Substitutions in an antibody Fv modelled against a Streptococcus sobrinus response regulator

The target was the signal transduction response regulator propionate catabolism activator N-terminal domain-containing protein of Streptococcus sobrinus.

Target sequence, possibly a single domain: MMPTVKVLGIAPYRELQQSMSEVSKQFPDIEIDTCLANLDSAKEIVKSVSPHQYDAILSRGGTADLIKDMINIPVIDVSISL

Starting Fv, numbered sequentially along each chain: VH: EVQLQQSGPELVKPGASVKMSCKASGYTFTDYGLHWNKQSHGKSLEWIGYIIPAIDKTGYNHKFKGKATLTVDKSSSTAYMDVRTLTSEDSAVYYCGRNLFSDESYWGQGTTLTVSS VL: DVLMTQTPLSLPVSLGDQASISCRSSQTLQKSPGFTYLEWYLQKPGQSPKLLIYKVSNRASGVPDRFSGSGSGTDFTLKISRVEAEDLGVYYCFQDEYNPPTFGGGTKLEIK

Predicted starting complex, target first:
């Protein structure tokens, strides 16, 4: 069995959060935990995340830019990928 | 002002369970994770686990899996820790805290648990 | 689990002295580029721990500049340039690079 990739999805709005949850169901080797947060609240959530909890963080646009330098985990801007 | 107010001291019998609380105020509860620590008398701290209300995520130190259970009630901004199958080794002060590895860190005042036959 | 070894266990000082506390990890805390997740806490008698230093060398809000942290790899140091009465208590280092996060055994700073 391949190792599970653990991902934190920080979605600024519910539609994106729902999309991330649906993607998680399609890929059994990827586990995505999601939350609804943007800008300042996203910063505070990232401060609560230890570097060993996730392999990557997904976010979008300005929120992704804001948090990318706060933690040793790669932040992927889904605006570019989706 | 950020505050984490923990429930009062507990004196319990071996074999029982206890549920202690940590009520948060002065900030948006779902914007932060909480962590719990144990300090036996005269000893260092042991990290128990974390809970992140925004994502309904918990994680545990392997030493406390099956022993401690972390939950939250978002509507009351309260975190809970249930400790089961108590023994004298569970006698300690238990702390809840907010934030690790940031310029701000807040800890509750601690809950003293005494397990006595 | 990563063992965090503090020395000395007890550090008697006079007020105004410089103090130096060492913390050594059983594994390097520099696994990846970026931040090293190493903190220092002070626990005064009857109180909960208070954050002093995060990410090796950054002072937490409200912490006086007489406190400084340094180090890399497996070796970390907390220095107090001029000890004051309110600095007395037990100092703990703490790592969150590896699961589970672990504390050092503590160093008691006390008056001679």
């Amino acid at each position: 069995m391949m190792p599970t990739v653990k991902v934190l999805g920080i979605a600024p709005y519910r539609e994106l959060q729902q999309s991330m949850s649906e993607v998680s169901k399609q890929f059994p080797d990827i586990e995505i935990d999601t939350c609804l947060a943007n800008l300042d609240s996203a910063k505070e959530i990232v401060k609560s995340v230890s570097p060993h909890q996730y392999d990557a963080i997904l976010s979008r646009g300005g929120t992704a830019d804001l948090i990318k330098d706060m933690i040793n985990i790669p932040v992927i801007d889904v605006s570019i990928s989706l | 002002e950020v505050q984490l107010q923990q429930s009062g001291p507990e004196l319990v019998k071996p074999g029982a369970s206890v549920k202690m609380s940590c009520k948060a105020s002065g900030y948006t509860f779902t914007d932060y994770g909480l962590h719990w620590n144990k300090q036996s008398h005269g000893k260092s701290l042991e990290w128990i686990g974390y809970i992140i209300p925004a994502i309904d995520k918990t994680g545990y130190n392997h030493k406390f899996k099956g022993k401690a259970t972390l939950t939250v009630d978002k509507s009351s901004s309260t975190a809970y820790m249930d400790v089961r199958t108590l023994t004298s080794e569970d006698s300690a002060v238990y702390y809840c805290g907010r934030n690790l590895f940031s310029d701000e860190s807040y800890w509750g005042q601690g809950t003293t648990l005494t397990v006595s036959s | 689990d990563v063992l965090m070894t503090q020395t000395p266990l007890s550090l008697p000082v006079s007020l105004g002295d410089q103090a130096s506390i060492s913390c050594r990890s059983s594994q390097t805390l520099q696994k990846s580029p970026g931040f090293t997740y190493l903190e220092w806490y002070l626990q005064k008698p009857g109180q909960s721990p208070k954050l002093l230093i995060y990410k090796v060398s950054n002072r937490a809000s409200g912490v006086p500049d007489r406190f400084s942290g340094s180090g890399s790899g497996t070796d970390f140091t907390l220095k107090i340039s001029r000890v004051e009465a309110e600095d007395l208590g037990v100092y703990y280092c703490f790592q969150d690079e590896y699961n589970p996060p672990t504390f050092g055994g503590g160093t008691k700073l006390e008056i001679k």

None of these antibodies was made or assayed; all structures and binding effects are predictions.

The first trial made light G34Q and D96N in the starting design, the initial template. Light G34 grazed target N72, and light D96 hydrogen-bonded to target S50 and H52. The variant was a far poorer predicted binder and was dropped. It could not be placed reliably on the target, so contacts offered no explanation.

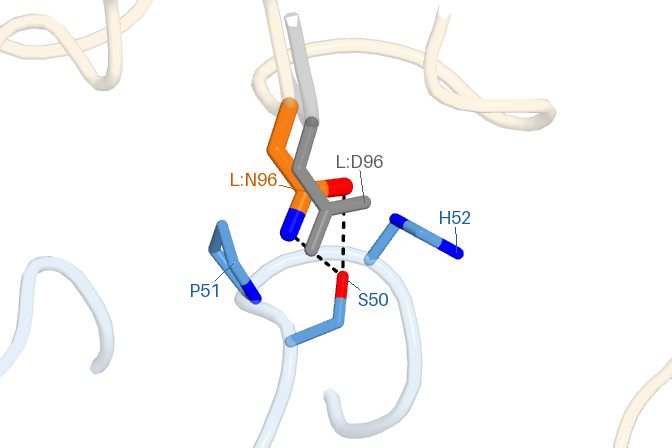
Light D96N beside target S50, P51 and H52, with the old side chain gray, the new one orange and target residues blue. These views use one predicted model apiece and draw its polar contacts as dashes; a bond that most other predictions lack is treated as absent in the text.

The second trial combined heavy Y50W and I55V with light F35N. Heavy Y50 lay against target Q53, heavy I55 against target L8 and C35, and light F35 along the target's D69–N72 loop, with a backbone hydrogen bond to N72. The set was predicted to be neutral, and the template stayed. The tryptophan additionally reached target Y54, the valine met target D33, T34 and C35, and the asparagine traded loop packing for another hydrogen bond to target N72. Gains and losses may have cancelled.

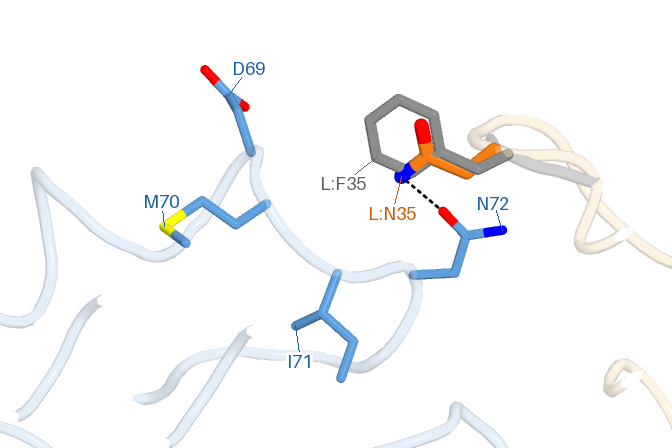
Light F35N with target D69, M70, I71 and N72.

Next came heavy Y50R and I55M with light D96E, replacing the tyrosine on target Q53, the isoleucine on target L8 and C35, and the aspartate bonded to target S50 and H52. This was a poorer predicted binder and was discarded. No trustworthy pose emerged, and no single substitution could be blamed.

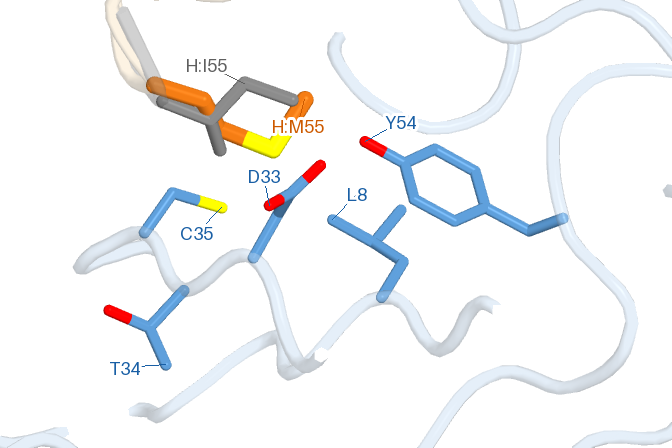
Heavy I55M with target L8, D33, T34, C35 and Y54.

In the fourth trial, light P33S and E97L changed two peripheral residues, the proline brushing target N72 and the glutamate target P51 and H52. The pair was predicted to be strongly deleterious, leaving the template unchanged. The binding mode became uncertain, which such slight contacts did not explain; altered loop conformations were one possibility.

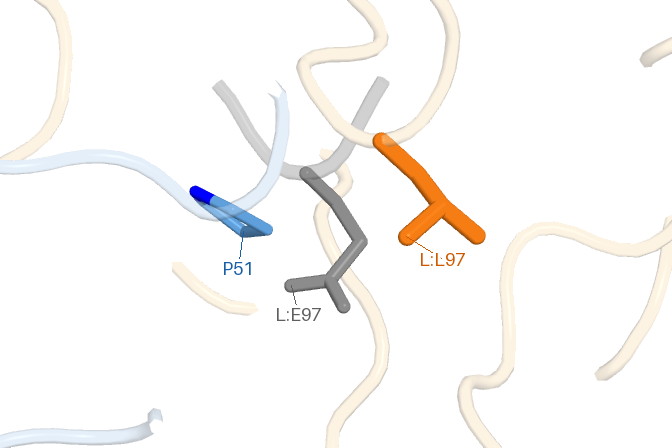
Light E97L near target P51.

The fifth trial introduced heavy I52D, A54Y and D103G. The isoleucine skimmed target S48, V49 and Q53, the alanine rested on target I45, and the aspartate had no consistent partner. A far poorer predicted binder resulted, with no dependable pose, and it was set aside. A tyrosine may have been too large beside target I45, though the new charge or a more flexible CDR-H3 could also have been responsible.

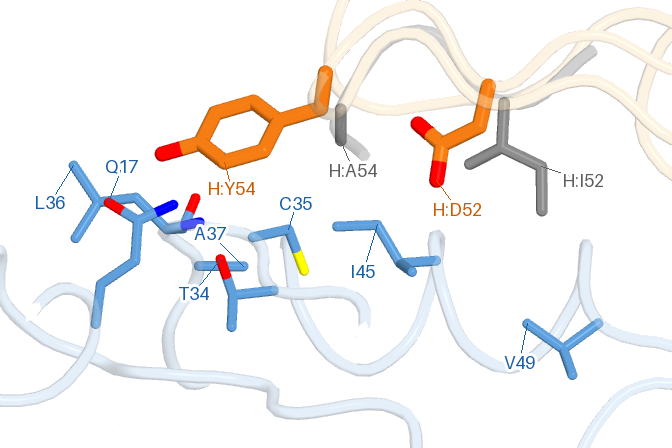
Heavy A54Y and I52D, laid onto the template's pose, with target Q17, T34, C35, L36, A37, I45 and V49.

Heavy D31N and S105T made up the sixth trial. The aspartate sat against target S41 and shared a main-chain hydrogen bond with target I45; the serine made no lasting contact. The variant was a better predicted binder and became the template. Heavy N31 kept the main-chain bond and now packed against and hydrogen-bonded to target E44, while heavy T105 remained unengaged. Heavy E104 gained a salt bridge to target K47 as heavy S102 lost its packing there. Swapping an acid for a hydrogen-bond donor near a glutamate was the likeliest benefit, although neither substitution was tried alone.

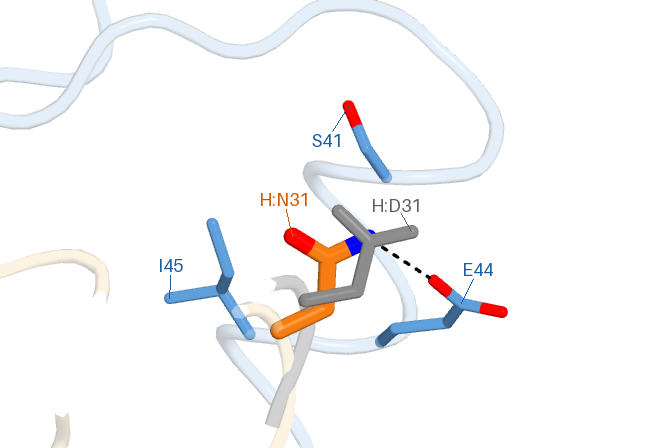
Heavy D31N with target S41, E44 and I45.

The seventh trial, heavy N31L and G33S, replaced that asparagine on target E44 and I45, and a glycine whose backbone bonded to target S48. It was predicted to be deleterious and was not kept. The leucine lay on target S41 and E44 without hydrogen bonds, the serine only grazed target S48, and the salt bridge to target K47 disappeared. Losing these polar links along the target helix probably accounted for the decline.

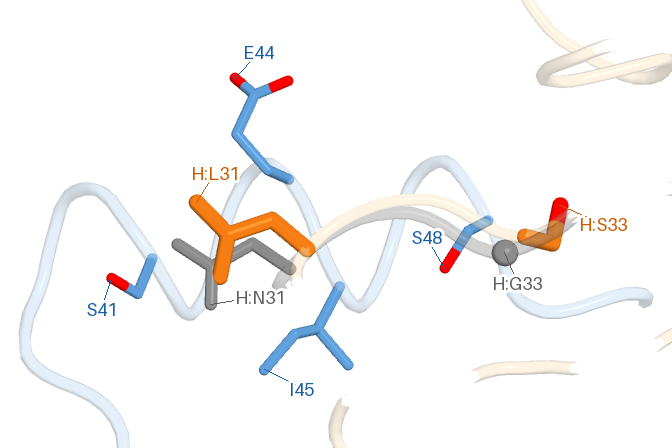
Heavy N31L and G33S with target S41, E44, I45 and S48.

The eighth trial made light P101T alone, at a proline in marginal contact with target H52. The substitution was predicted to be neutral, so the template retained proline. Threonine touched the histidine just as faintly, suggesting that little depended on this side chain, despite small contact changes elsewhere.

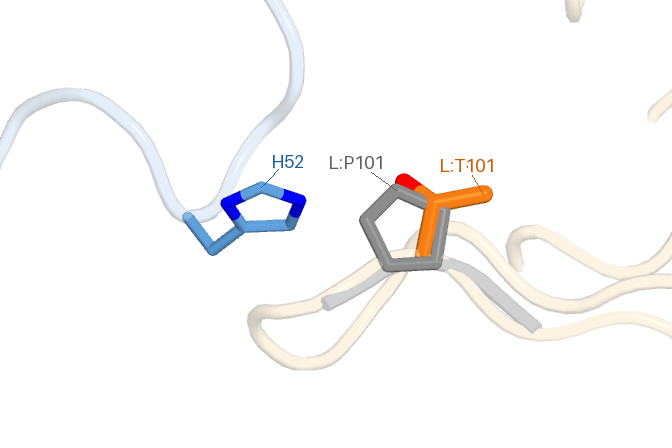
Light P101T beside target H52.

The ninth trial brought together heavy P53I, I55V and F101I. Heavy I55 then contacted target L8, D33, C35 and I45, whereas neither the proline nor the phenylalanine engaged the target steadily. Predicted to be beneficial, all three entered the template. The valine lay along target D33, T34 and C35, heavy I101 brushed target K47, and heavy I53 found no regular partner. Elsewhere, heavy N31 bonded to target S41, heavy I52 met target Y54, and heavy N99 met target S48. The loops may have settled more closely on the target, but the credit could not be divided; I55V had also been in the neutral second trial.

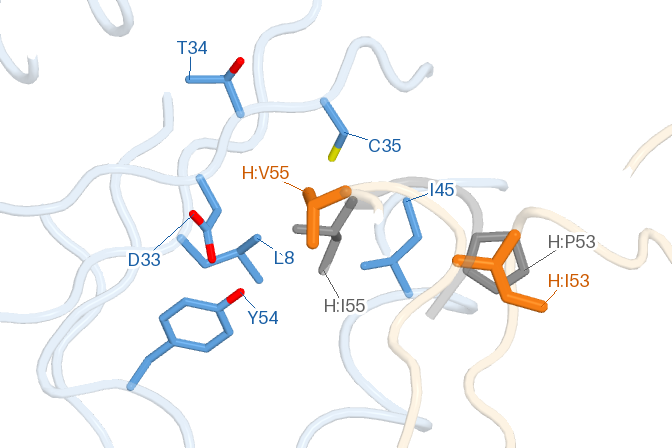
Heavy I55V and P53I with target L8, D33, T34, C35, I45 and Y54.

Light D96N returned by itself in the tenth trial, again replacing the aspartate bonded to target S50 and H52. It was predicted to be neutral and was not adopted. Asparagine kept both hydrogen bonds, so the charge appeared dispensable. This cast suspicion on light G34Q, or the pairing, in the first trial, although the template had since changed.

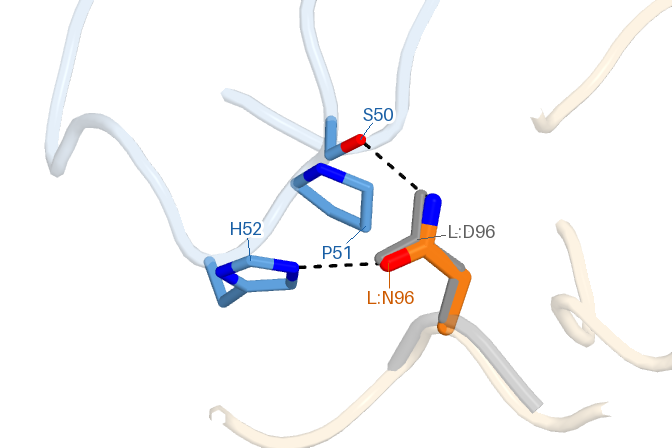
Light D96N with target S50, P51 and H52.

The eleventh trial paired light Y37L with Y98N. Light Y37 packed against target P51 and N72 and hydrogen-bonded to the latter's backbone, while light Y98 just reached target H52. The result was a poorer predicted binder, and both tyrosines stayed. Leucine held only the contact with target P51, and light N98 was as peripheral as its predecessor. The lost grip on target N72 seemed the likelier cause.

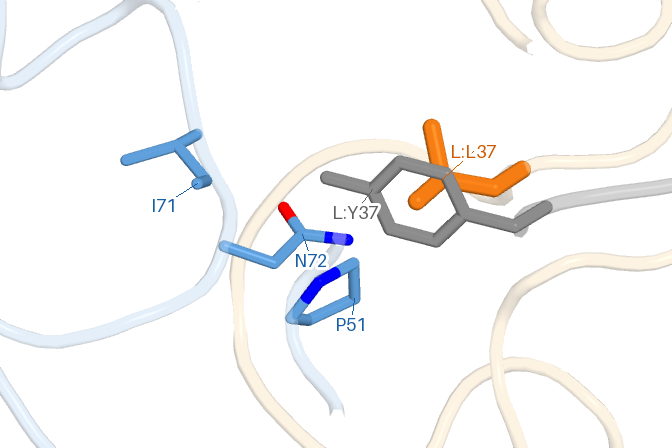
Light Y37L with target P51, I71 and N72.

In the twelfth trial, heavy Y50L and S102R accompanied light Y37N. Heavy Y50 rested on target Q53, heavy S102 skimmed target K47, and light Y37 held target P51 and N72. The combination was predicted to be strongly deleterious and was abandoned. The leucine still met target Q53, but the arginine only brushed target K47, M70 and I71, and the asparagine scarcely reached the tyrosine's former partners. Heavy E104 lost its salt bridge. Both the shortened light-chain residue and a positive charge near target K47 plausibly contributed.

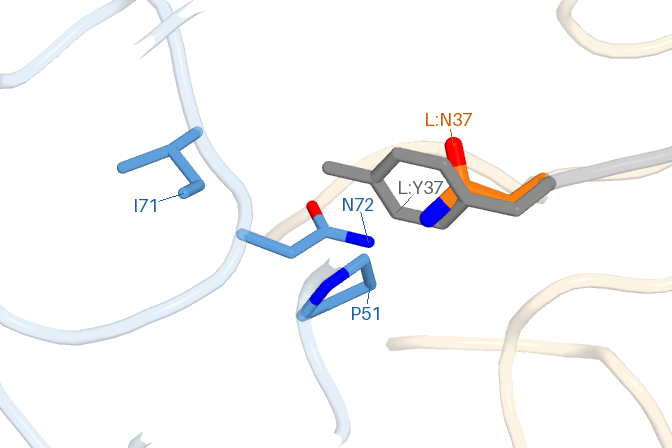
Light Y37N with target P51, I71 and N72.

The thirteenth trial was heavy L100A, at a leucine that grazed target S50. This gave a better predicted binder, which became the template. The alanine itself touched target K47 and S48 only lightly. However, heavy Y32 now packed against target S48, heavy I52 met target Q53, and heavy N99 exchanged packing on target S48 for a backbone hydrogen bond. Hydrogen bonds from heavy N31 to target I45 and heavy Y32 to target E44 were lost. The smaller side chain probably let its neighbours close around the end of the helix.

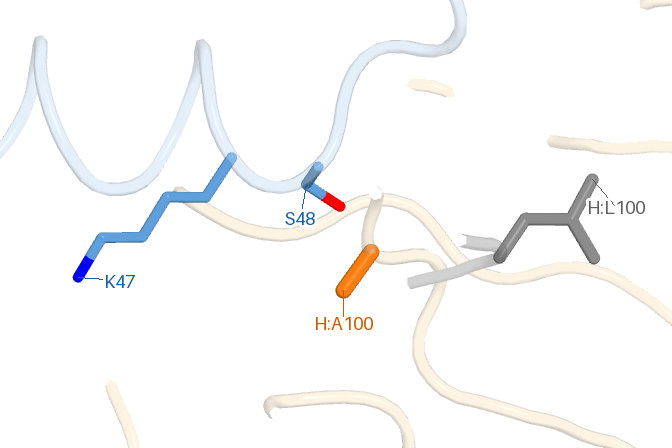
Heavy L100A with target K47 and S48, the earlier binder laid onto the new pose.

The fourteenth trial made heavy A100W and light F35I. The alanine lay just within reach of target K47 and S48; the phenylalanine covered target M70, I71 and N72. Together they were predicted to be deleterious, and the template stood. Tryptophan pressed on target S48, restoring the two hydrogen bonds just lost but undoing the neighbours' gains, consistent with bulk here holding them off. Isoleucine kept the backbone bond to target N72 but packed only against M70 and I71. Either substitution could have carried the cost.

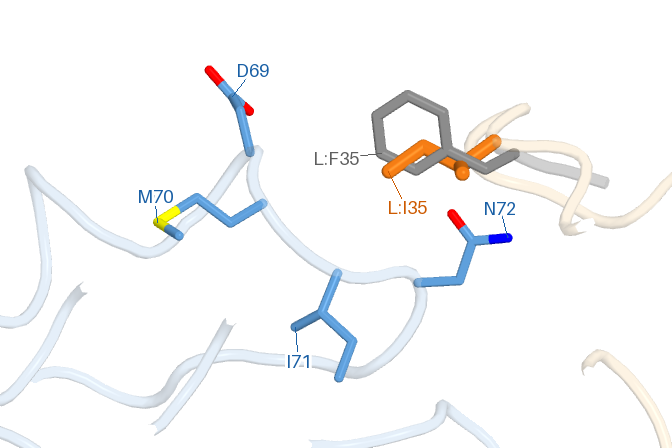
Light F35I with target D69, M70, I71 and N72.

Heavy G33L, the fifteenth trial, replaced the glycine whose backbone bonded to target S48. The variant was a far poorer predicted binder and was rejected. Leucine preserved the bond and added packing on that serine, but the pose shifted. Heavy I52 lost its packing on target Q53, heavy N99 its bond to target S50, and heavy I101 its packing on target K47. Taken with the earlier G33S variant, this suggested there was little room for a side chain.

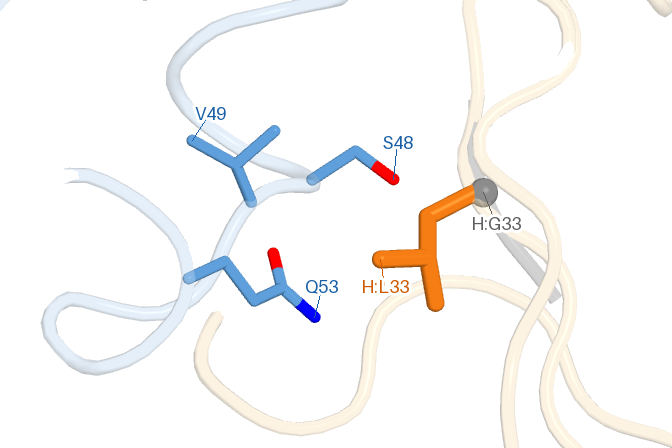
Heavy G33L with target S48, V49 and Q53.

The best design was the template from the thirteenth trial, a far better predicted binder than the start, with a confidently modelled interface. It carried heavy D31N, P53I, I55V, L100A, F101I and S105T, and an unchanged light chain.

Final sequence: VH: EVQLQQSGPELVKPGASVKMSCKASGYTFTNYGLHWNKQSHGKSLEWIGYIIIAVDKTGYNHKFKGKATLTVDKSSSTAYMDVRTLTSEDSAVYYCGRNAISDETYWGQGTTLTVSS VL: DVLMTQTPLSLPVSLGDQASISCRSSQTLQKSPGFTYLEWYLQKPGQSPKLLIYKVSNRASGVPDRFSGSGSGTDFTLKISRVEAEDLGVYYCFQDEYNPPTFGGGTKLEIK

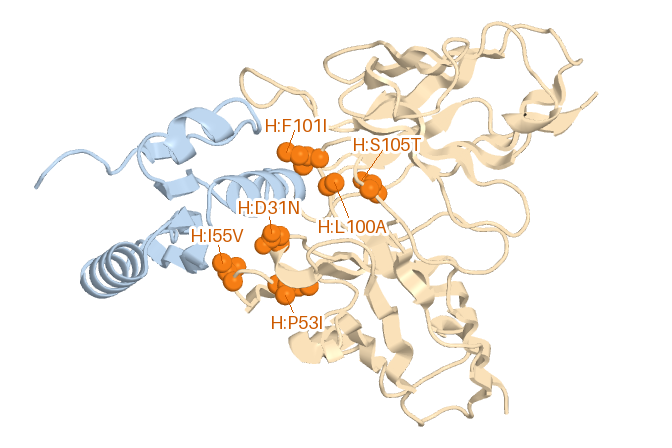
The final complex, with the target pale blue, the binder pale orange and side chains differing from the start as orange spheres.

Overall, the predictions favored a close, hydrogen-bonded fit to the target's S41–S48 helix: a neutral amide at heavy 31 facing target S41 and E44, glycine at heavy 33, a small residue at heavy 100, heavy N99 bonded to target S48 and S50, and heavy I101 and the acidic E104 on target K47. Compact hydrophobic residues at heavy 54 and 55 covered the patch around target C35. On the light chain, the models preferred tyrosine at 37 for target P51 and N72, retained phenylalanine at 35 for target M70–N72, and accepted aspartate or asparagine at 96 for target S50 and H52. The clearest thing to avoid was bulk at heavy 33. With less certainty, because they came in combinations, the predictions also disfavored large residues at heavy 54 or 100, a positive charge beside target K47, and smaller replacements for light Y37.